# Antibody variants against a DNA ligase BRCT domain

Our target was the BRCT domain of DNA ligase from Gloeothece citriformis: ISSTPLAGKTVVITGTLPSLKRNEAQELIEKAGGKVTNSVSSKTDYLLVGEDAGSKLTKAQQLGISQLSEEQLLKMINPQE

We began with this antibody Fv, numbered sequentially along each chain: VH: QVQLVQSGAEVKKPGASVKVSCKASGYTSTNLVVHWVRQAPGQGLEWMGYIITMVRFTKYNEKFKGKATMTSDTSASTAYMELSSLRSDDTAVYYCARARYSYPYGWAYWGQGTTVTVSS VL: DIVMTQSPSTLSASVGDRVTITCKASQSVGDELAWYQQKPGKAPKLLISDATTLQSGVPSRFSGSGSGTEFTLTISSLQPDDFATYFCQQDLSTPETFGQGTKLEIK

A model of the two together, with the target as the first chain:
């Protein structure tokens, strides 16, 4: 069955992820139907947060943007639970 | 200590296929990104693609689409690469490699290589 | 595709020499560049990641520099163990690409 768990969702990546490089995470998000952008805005659905996140994390907190870890992203895409 | 152990050398005839395995041991994250690299005799290194093993997401170098198929079995901590319709110019050493689990990302872990020889 | 071009292709040097190997990218790769050493019959060994970060267990005589499109690997005092082929690799975007290699021959 076609699965697009991030269909119509906009994601911003910030900080350094444990396993995925930014381009790998971006391709995975796009395969899952999502869109990756460089700036946090009120239209951002998720912030994918790694270590040493900067001002994007602060702005996401101010806007109430949902945060995801790398592990949470992978579980969202692979729902074998 | 993380190690990548590949399956042994293979000798094949043209037209056959081969499946190379790459088993992670020592302790692993289930979020492995495994790259595959080819090195023909006396040649440099050529990236074939990667698989994100937990979710089985694959990205291929366009050159190897249709030739290589990458799969994984996360319960066995093993990635696979199958080469189909083998030709003599597929003769090479095939490596799996992966980055450290976090920054810095360079490919710190390499399998020992699997020599695939295609001859009539 | 980002083309990585190394120079020189072959380098002969004596023990104790300072040697440099250059890697040029056809477009900016930021600092997403790695250096590998490969000895005959062995897998590549990571020396430097992110242009300048020396990997654990790699002798301090190895260093990397550069950003953007031009990068250098330096061996400050060549040792007999350094006979090998060296590859640069950009890891910014797919397809991942390697330089053609530099064979370092010890006189």
């Amino acid at each position: 069955i076609s699965s697009t768990p991030l269909a119509g969702k906009t994601v911003v990546i910030t900080g350094t992820l444990p396993s995925l490089k930014r381009n790998e995470a971006q391709e995975l998000i796009e395969k899952a139907g999502g869109k990756v952008t460089n700036s946090v805005s009120s239209k951002t659905d998720y912030l994918l947060v790694g270590e040493d996140a900067g001002s994007k994390l602060t702005k996401a907190q101010q806007l109430g943007i949902s945060q995801l870890s790398e592990e949470q992203l992978l579980k969202m895409i692979n729902p074998q639970e | 200590q993380v190690q990548l152990v590949q399956s042994g050398a293979e000798v094949k005839k043209p037209g056959a296929s081969v499946k190379v395995s790459c088993k992670a041991s020592g302790y692993t994250s289930t979020n492995l990104v495994v790259h595959w690299v080819r090195q023909a005799p006396g040649q440099g290194l050529e990236w074939m693609g990667y698989i994100i093993t937990m979710v089985r997401f694959t990205k291929y170098n366009e050159k190897f689409k249709g030739k290589a198929t990458m799969t994984s079995d996360t319960s066995a901590s093993t990635a696979y690469m199958e080469l189909s319709s083998l030709r003599s110019d597929d003769t090479a050493v095939y490596y799996c490699a992966r980055a450290r689990y976090s920054y810095p990302y360079g490919w710190a872990y390499w399998g020992q290589g699997t020599t695939v020889t295609v001859s009539s | 595709d980002i083309v990585m071009t190394q120079s020189p292709s072959t380098l002969s040097a004596s023990v104790g020499d300072r040697v440099t190997i250059t890697c040029k990218a056809s477009q900016s790769v930021g600092d997403e560049l790695a250096w590998y050493q490969q000895k005959p019959g062995k897998a590549p060994k990571l020396l430097i990641s992110d242009a300048t970060t020396l990997q654990s267990g790699v002798p301090s005589r190895f260093s990397g520099s550069g950003s953007g499109t031009e990068f250098t690997l330096t061996i400050s005092s060549l040792q007999p163990d350094d006979f090998a082929t060296y590859f640069c690799q950009q890891d910014l975007s797919t397809p991942e690409t390697f330089g053609q290699g530099t064979k370092l021959e010890i006189k």

Every structure here was modelled, and every verdict on binding is a prediction from the modelled interface, not a measurement.

## The flanks of the target's Asn23–Lys31 helix and its preceding loop

The first step was H:Arg100→Ala, in CDR-H3 (H: and L: mark the antibody's heavy and light chains, and target residues carry no prefix). The arginine only grazed Pro18 in a target loop. The edit was predicted to be neutral, so the parent sequence, our best design so far, stayed as it was. Alanine made no lasting contact, and H:Lys59 stopped packing against Glu27. The arginine apparently contributed little.

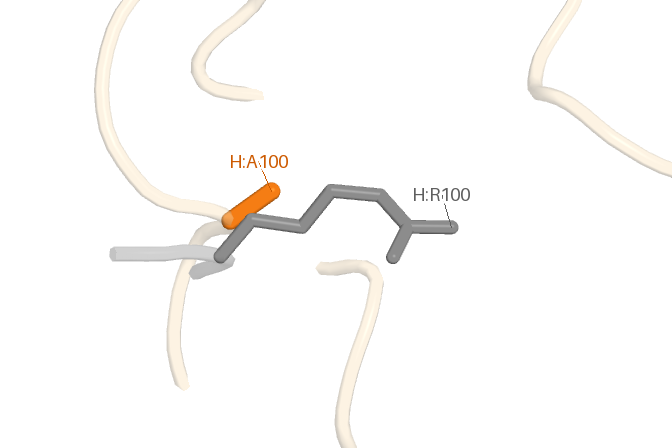
H:Arg100→Ala, with the old side chain gray and the new one orange; target residues, blue in other close-ups, are too distant to be drawn. Here and below, any dashes link polar atoms that lie close in one sampled model; the text follows the consensus of the predictions, so the two can differ.

Next came L:Thr94→His in CDR-L3, where threonine lightly touched Asn23 and Glu27 on the helix. This variant was a poorer predicted binder. It could not be placed on the target with confidence, so we can only guess that the ring was too bulky.

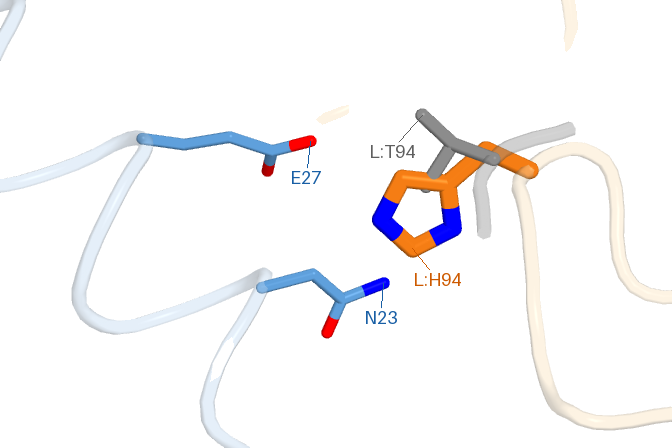
L:Thr94→His beside the target's Asn23 and Glu27.

In CDR-H1, H:Val33→Leu lengthened a side chain that rested against Glu24. The edit was predicted to be deleterious. No reliable pose emerged, but since both residues are hydrophobic, size or shape was the likelier problem.

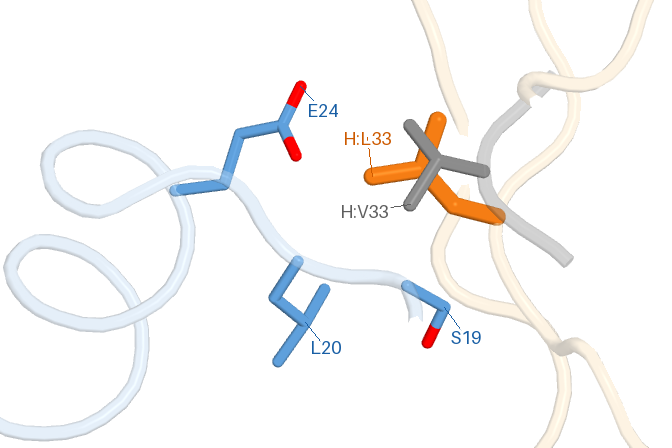
H:Val33→Leu with the target's Ser19, Leu20 and Glu24.

L:Thr94→Gln returned to the threonine beside Asn23 and Glu27. The result was a poorer predicted binder, with an uncertain pose. Glutamine and histidine can both form hydrogen bonds, but both are larger than threonine, which suggested limited room.

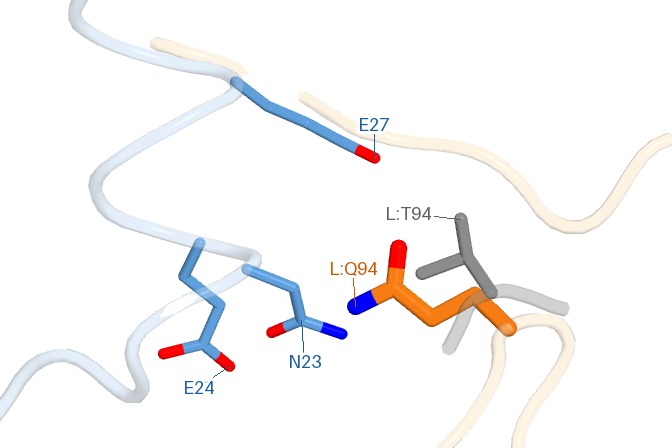
L:Thr94→Gln with the target's Asn23, Glu24 and Glu27.

## Across the helical face

H:Phe57→Ser, in CDR-H2, removed a ring that lay across Glu27, Leu28 and Lys31. This was predicted to be deleterious, and the complex had no dependable arrangement. Even charged residues such as glutamate and lysine offer nonpolar stems for a ring to cover, and serine was probably too small and polar for that job.

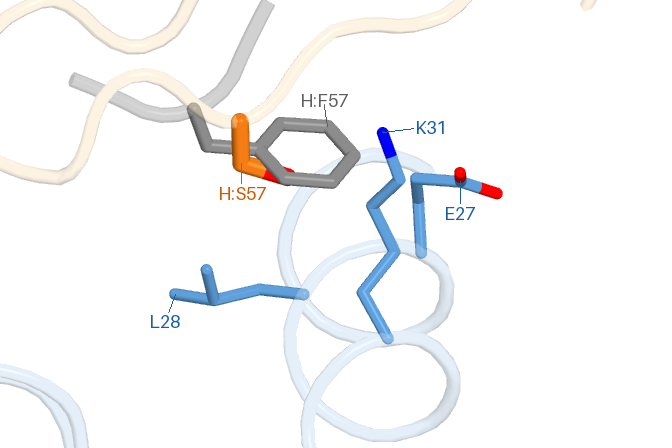
H:Phe57→Ser opposite the target's Glu27, Leu28 and Lys31.

H:Asn31→Asp put a negative charge on a CDR-H1 residue that brushed Ser19. It was predicted to be neutral and was not kept. The aspartate formed a backbone hydrogen bond with Ser19 and packed against Leu74, but it also sat near the negative Glu70. Repulsion may have cancelled the gains.

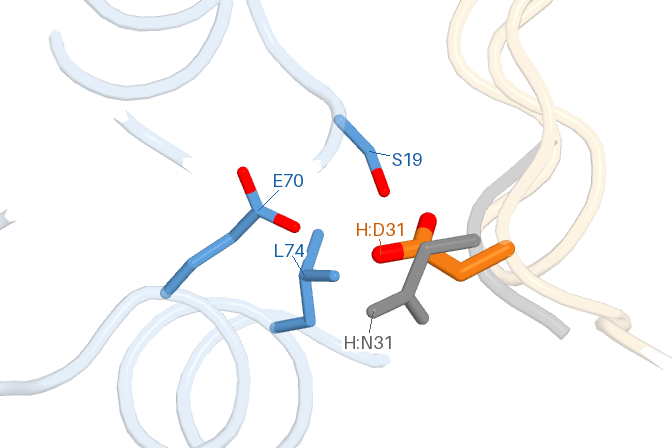
H:Asn31→Asp among the target's Ser19, Glu70 and Leu74.

## Around the Pro18 loop and Glu24

H:Ser102→Gly removed the side chain from a CDR-H3 residue whose backbone was hydrogen-bonded to the backbone of Pro18. This variant was a far better predicted binder and became the parent sequence.

That hydrogen bond survived while its surroundings shifted. H:His35 gained a hydrogen bond to Glu24, H:Val55 packed against Asn78, and H:Pro104 met Leu17. Meanwhile H:Tyr105 lost its packing on Thr16 and its hydrogen bond to the Leu17 backbone, and L:Glu32 lost its salt bridge with Lys21. Glycine can adopt backbone angles that strain other residues, so it may have let the loop settle more comfortably.

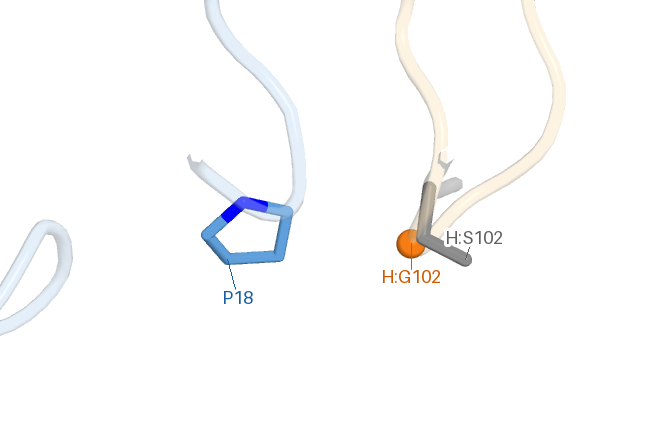
H:Ser102→Gly next to the target's Pro18.

On that background, H:Val33→Arg replaced a valine that now only skimmed Ser19, Leu20 and Glu24. The edit was predicted to be strongly deleterious. You might have expected a salt bridge with Glu24, but no trustworthy pose supported one. As with leucine, the larger side chain may not have fitted.

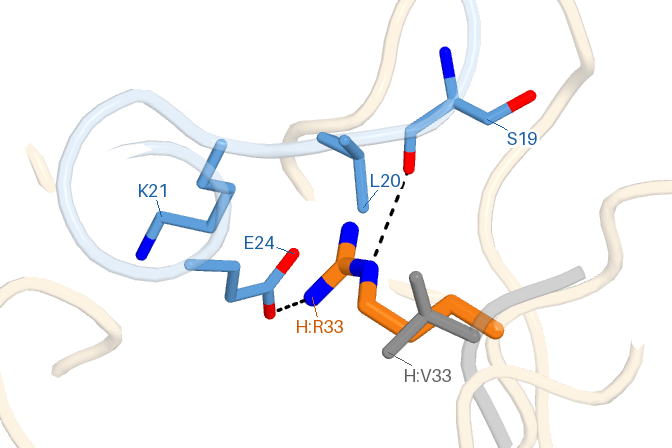
H:Val33→Arg with the target's Ser19, Leu20, Lys21 and Glu24.

H:Gly102→Met added a long, flexible side chain at the backbone link to Pro18. It gave a poorer predicted binder. Methionine kept the link and packed against Pro18 and Glu51, and L:Glu32 regained its salt bridge with Lys21. However, H:Pro104 came away from Leu17 and Ser19, and L:Glu96 lost its own bridge to Lys21. The added packing apparently did not repay the disturbance around it.

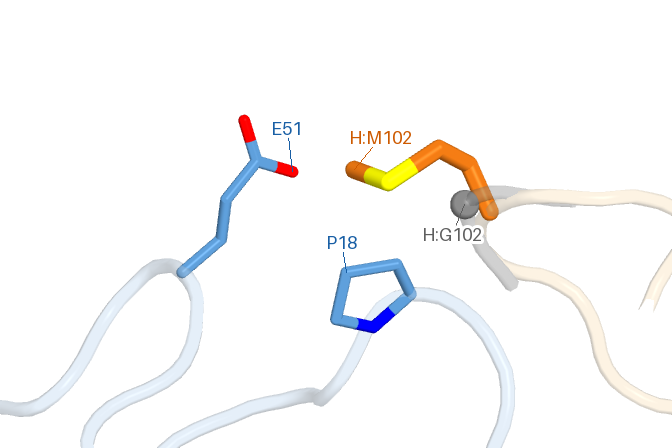
H:Gly102→Met with the target's Pro18 and Glu51.

H:Gly102→Thr placed a shorter, branched side chain at the same Pro18 contact. This one was a far poorer predicted binder, and its placement was unresolved. Threonine branches close to the backbone and restricts it. Taken with serine and methionine, that suggested backbone freedom mattered more here than size alone.

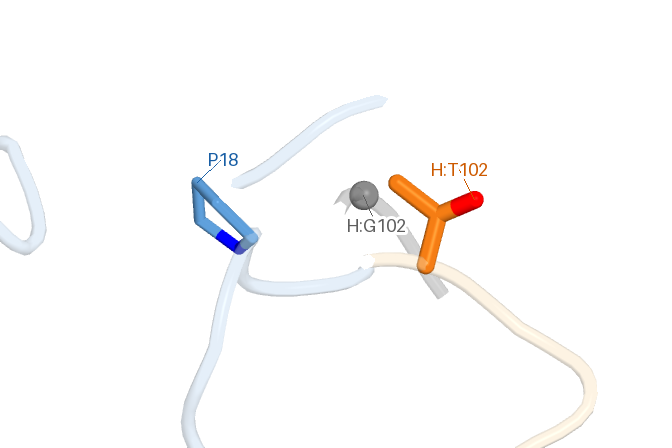
H:Gly102→Thr next to the target's Pro18.

## The edges of the interface

H:Leu32→Ser changed a CDR-H1 residue that had no persistent contact with the target. The edit was predicted to be beneficial, and it joined H:Gly102 in the parent sequence. Serine made no lasting contact either, so the contacts did not explain the gain. An indirect effect on the shape of CDR-H1 was one possibility.

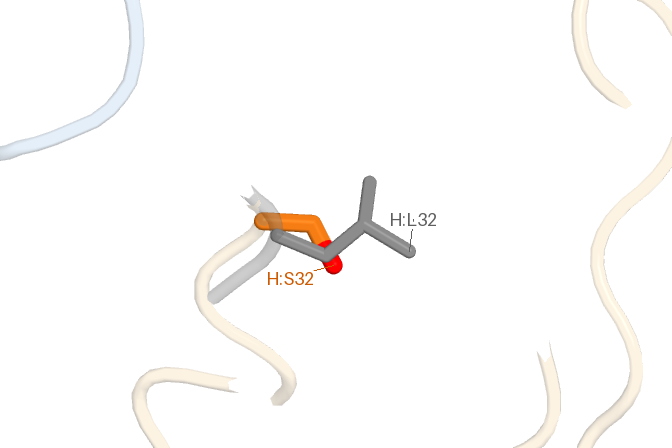
H:Leu32→Ser, with no target residue near enough to be drawn.

H:Tyr103→Thr took away a CDR-H3 ring that made glancing contact with Thr16 and Pro18. Predicted binding hardly moved, and the parent sequence stood. Threonine still brushed Pro18, so the ring seemed dispensable in this background.

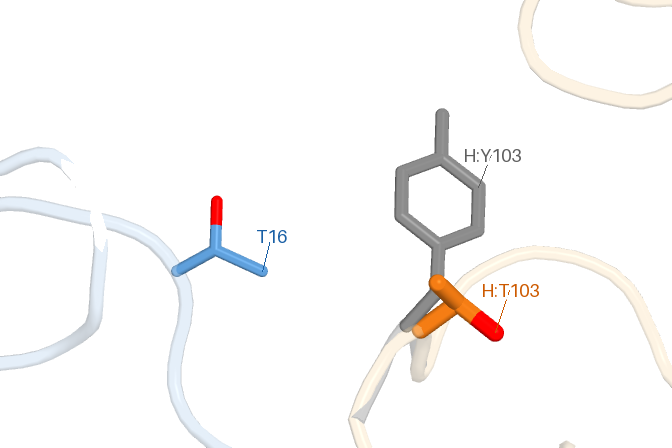
H:Tyr103→Thr near the target's Thr16.

In CDR-L3, L:Ser93→Asp added a charge where serine just reached Asn23. This was predicted to be neutral and was left behind. Aspartate touched Asn23 just as lightly and found no new partner, while L:Asp91 lost its salt bridge with Lys21 at no evident net cost.

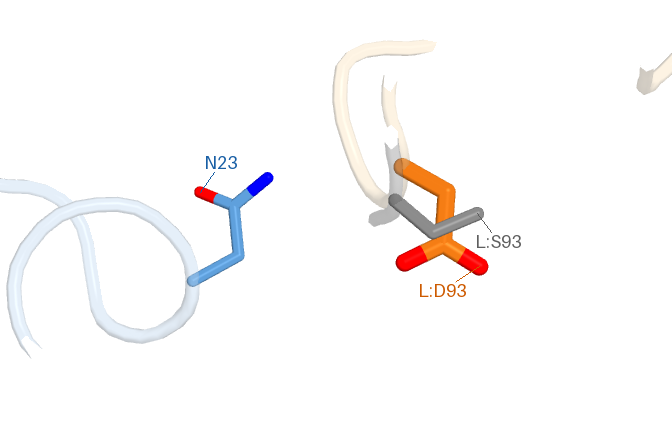
L:Ser93→Asp beside the target's Asn23.

## The charged patch of Lys21, Glu24 and Glu27

H:Lys59→Thr replaced a CDR-H2 lysine that both packed against Glu27 and formed a salt bridge with it. The variant was an equally good predicted binder, or nearly so, and lysine stayed. Threonine hydrogen-bonded to Glu27 instead. Charged groups pay a price for shedding water, which may be why a neutral partner served about as well.

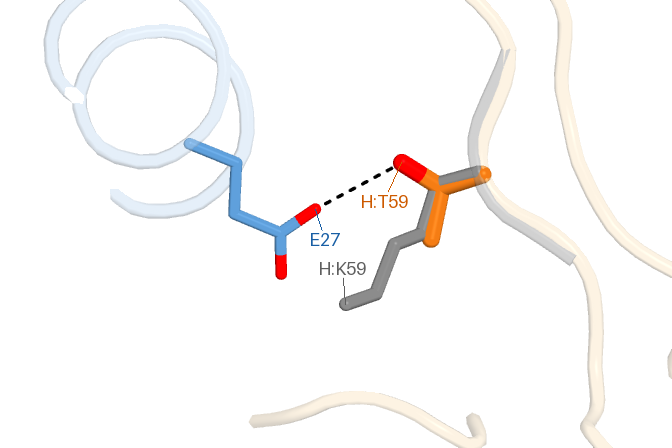
H:Lys59→Thr facing the target's Glu27.

H:Val33→Glu introduced an acid where valine, in this parent sequence, packed against Glu24. It was predicted to be strongly deleterious, and no credible pose was found. Repulsion from Glu24 was plausible, but charge could not be the whole story. Hydrophobic, positive and negative replacements had all fared worse, and all were larger than valine.

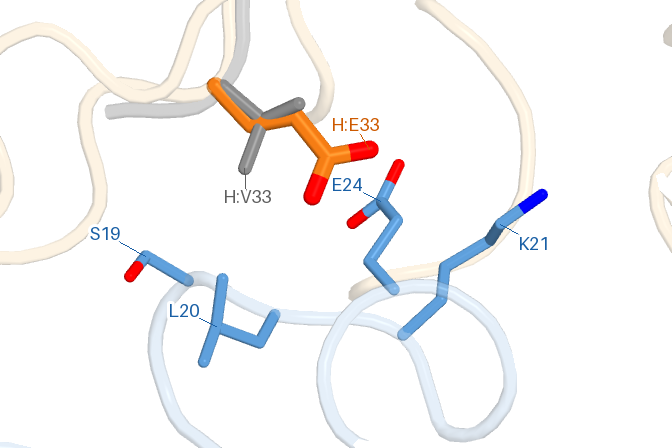
H:Val33→Glu laid onto the earlier design's pose, with the target's Ser19, Leu20, Lys21 and Glu24.

L:Asp91→Tyr changed a CDR-L3 residue that held Lys21 through packing, a backbone hydrogen bond and a salt bridge. The edit was predicted to be neutral and was not carried forward. Tyrosine still lay against Lys21 and made a backbone hydrogen bond with Asn23, which perhaps offset the lost interactions.

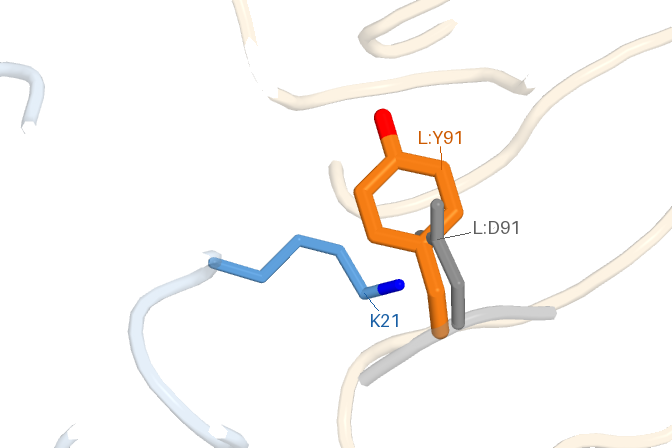
L:Asp91→Tyr against the target's Lys21.

Further along that loop, L:Glu96→Tyr replaced a glutamate that formed a salt bridge with Lys21 while sitting close to Glu24. This variant was a better predicted binder and became the parent sequence. Tyrosine hydrogen-bonded to Asn23 and Glu24, and L:Glu32 paired with Lys21 again. In exchange, Glu24 lost its packing with H:Val33 and its hydrogen bond from H:His35, and Asn23 lost its backbone hydrogen bond with L:Leu92. The likely gain came from turning a repulsion into hydrogen bonding while other acids looked after Lys21.

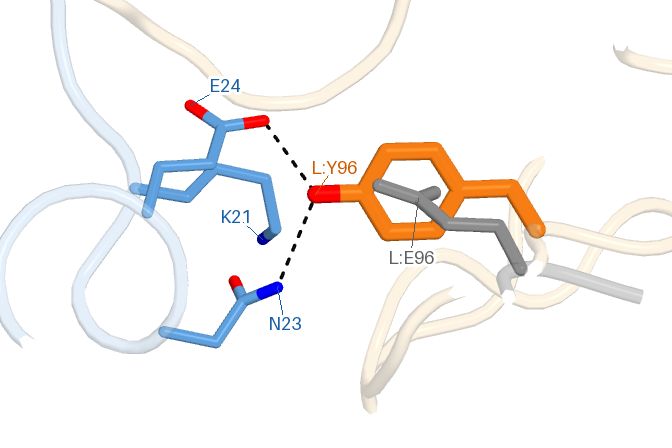
L:Glu96→Tyr with the target's Lys21, Asn23 and Glu24.

## The whole interface

The best design overall carried H:Leu32→Ser + H:Ser102→Gly + L:Glu96→Tyr. It was a far better predicted binder than the starting antibody, and its interface was modelled with confidence.

Its sequence was: VH: QVQLVQSGAEVKKPGASVKVSCKASGYTSTNSVVHWVRQAPGQGLEWMGYIITMVRFTKYNEKFKGKATMTSDTSASTAYMELSSLRSDDTAVYYCARARYGYPYGWAYWGQGTTVTVSS VL: DIVMTQSPSTLSASVGDRVTITCKASQSVGDELAWYQQKPGKAPKLLISDATTLQSGVPSRFSGSGSGTEFTLTISSLQPDDFATYFCQQDLSTPYTFGQGTKLEIK

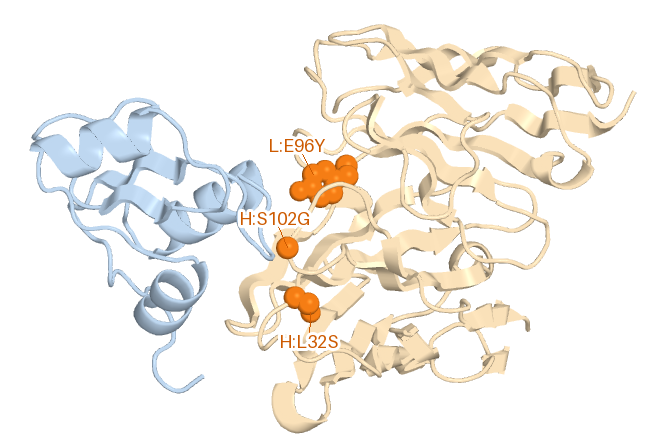
The final complex, with the target pale blue, the binder pale orange and the side chains that differ from the start as orange spheres.

So what did this target want? On the helical face, the predictions favored hydrophobic cover from CDR-H2, with the ring of H:Phe57 across Glu27, Leu28 and Lys31. H:Ile52, H:Met54 and H:Val55 covered the patch around Leu20, Leu28 and Leu74, and H:Tyr50 engaged Glu24 and Glu27, although no step tested those positions.

At the Pro18 loop, they favored glycine at H:102, bonded backbone to backbone, with H:Tyr101, H:Pro104 and H:Tyr105 packing around it. At the charged patch, they favored an uncharged hydrogen-bonding tyrosine at L:96, while L:Glu32 and L:Asp91 paired with Lys21. The salt bridges from L:91 and H:59 could each be traded for other contacts with little predicted change. Just off the contact surface, serine was preferred to leucine at H:32.

The things to avoid, by these predictions, were larger residues in place of H:Val33 or L:Thr94, a small polar residue in place of H:Phe57, an acid next to Glu24, and a side chain at H:102, particularly one branched close to the backbone.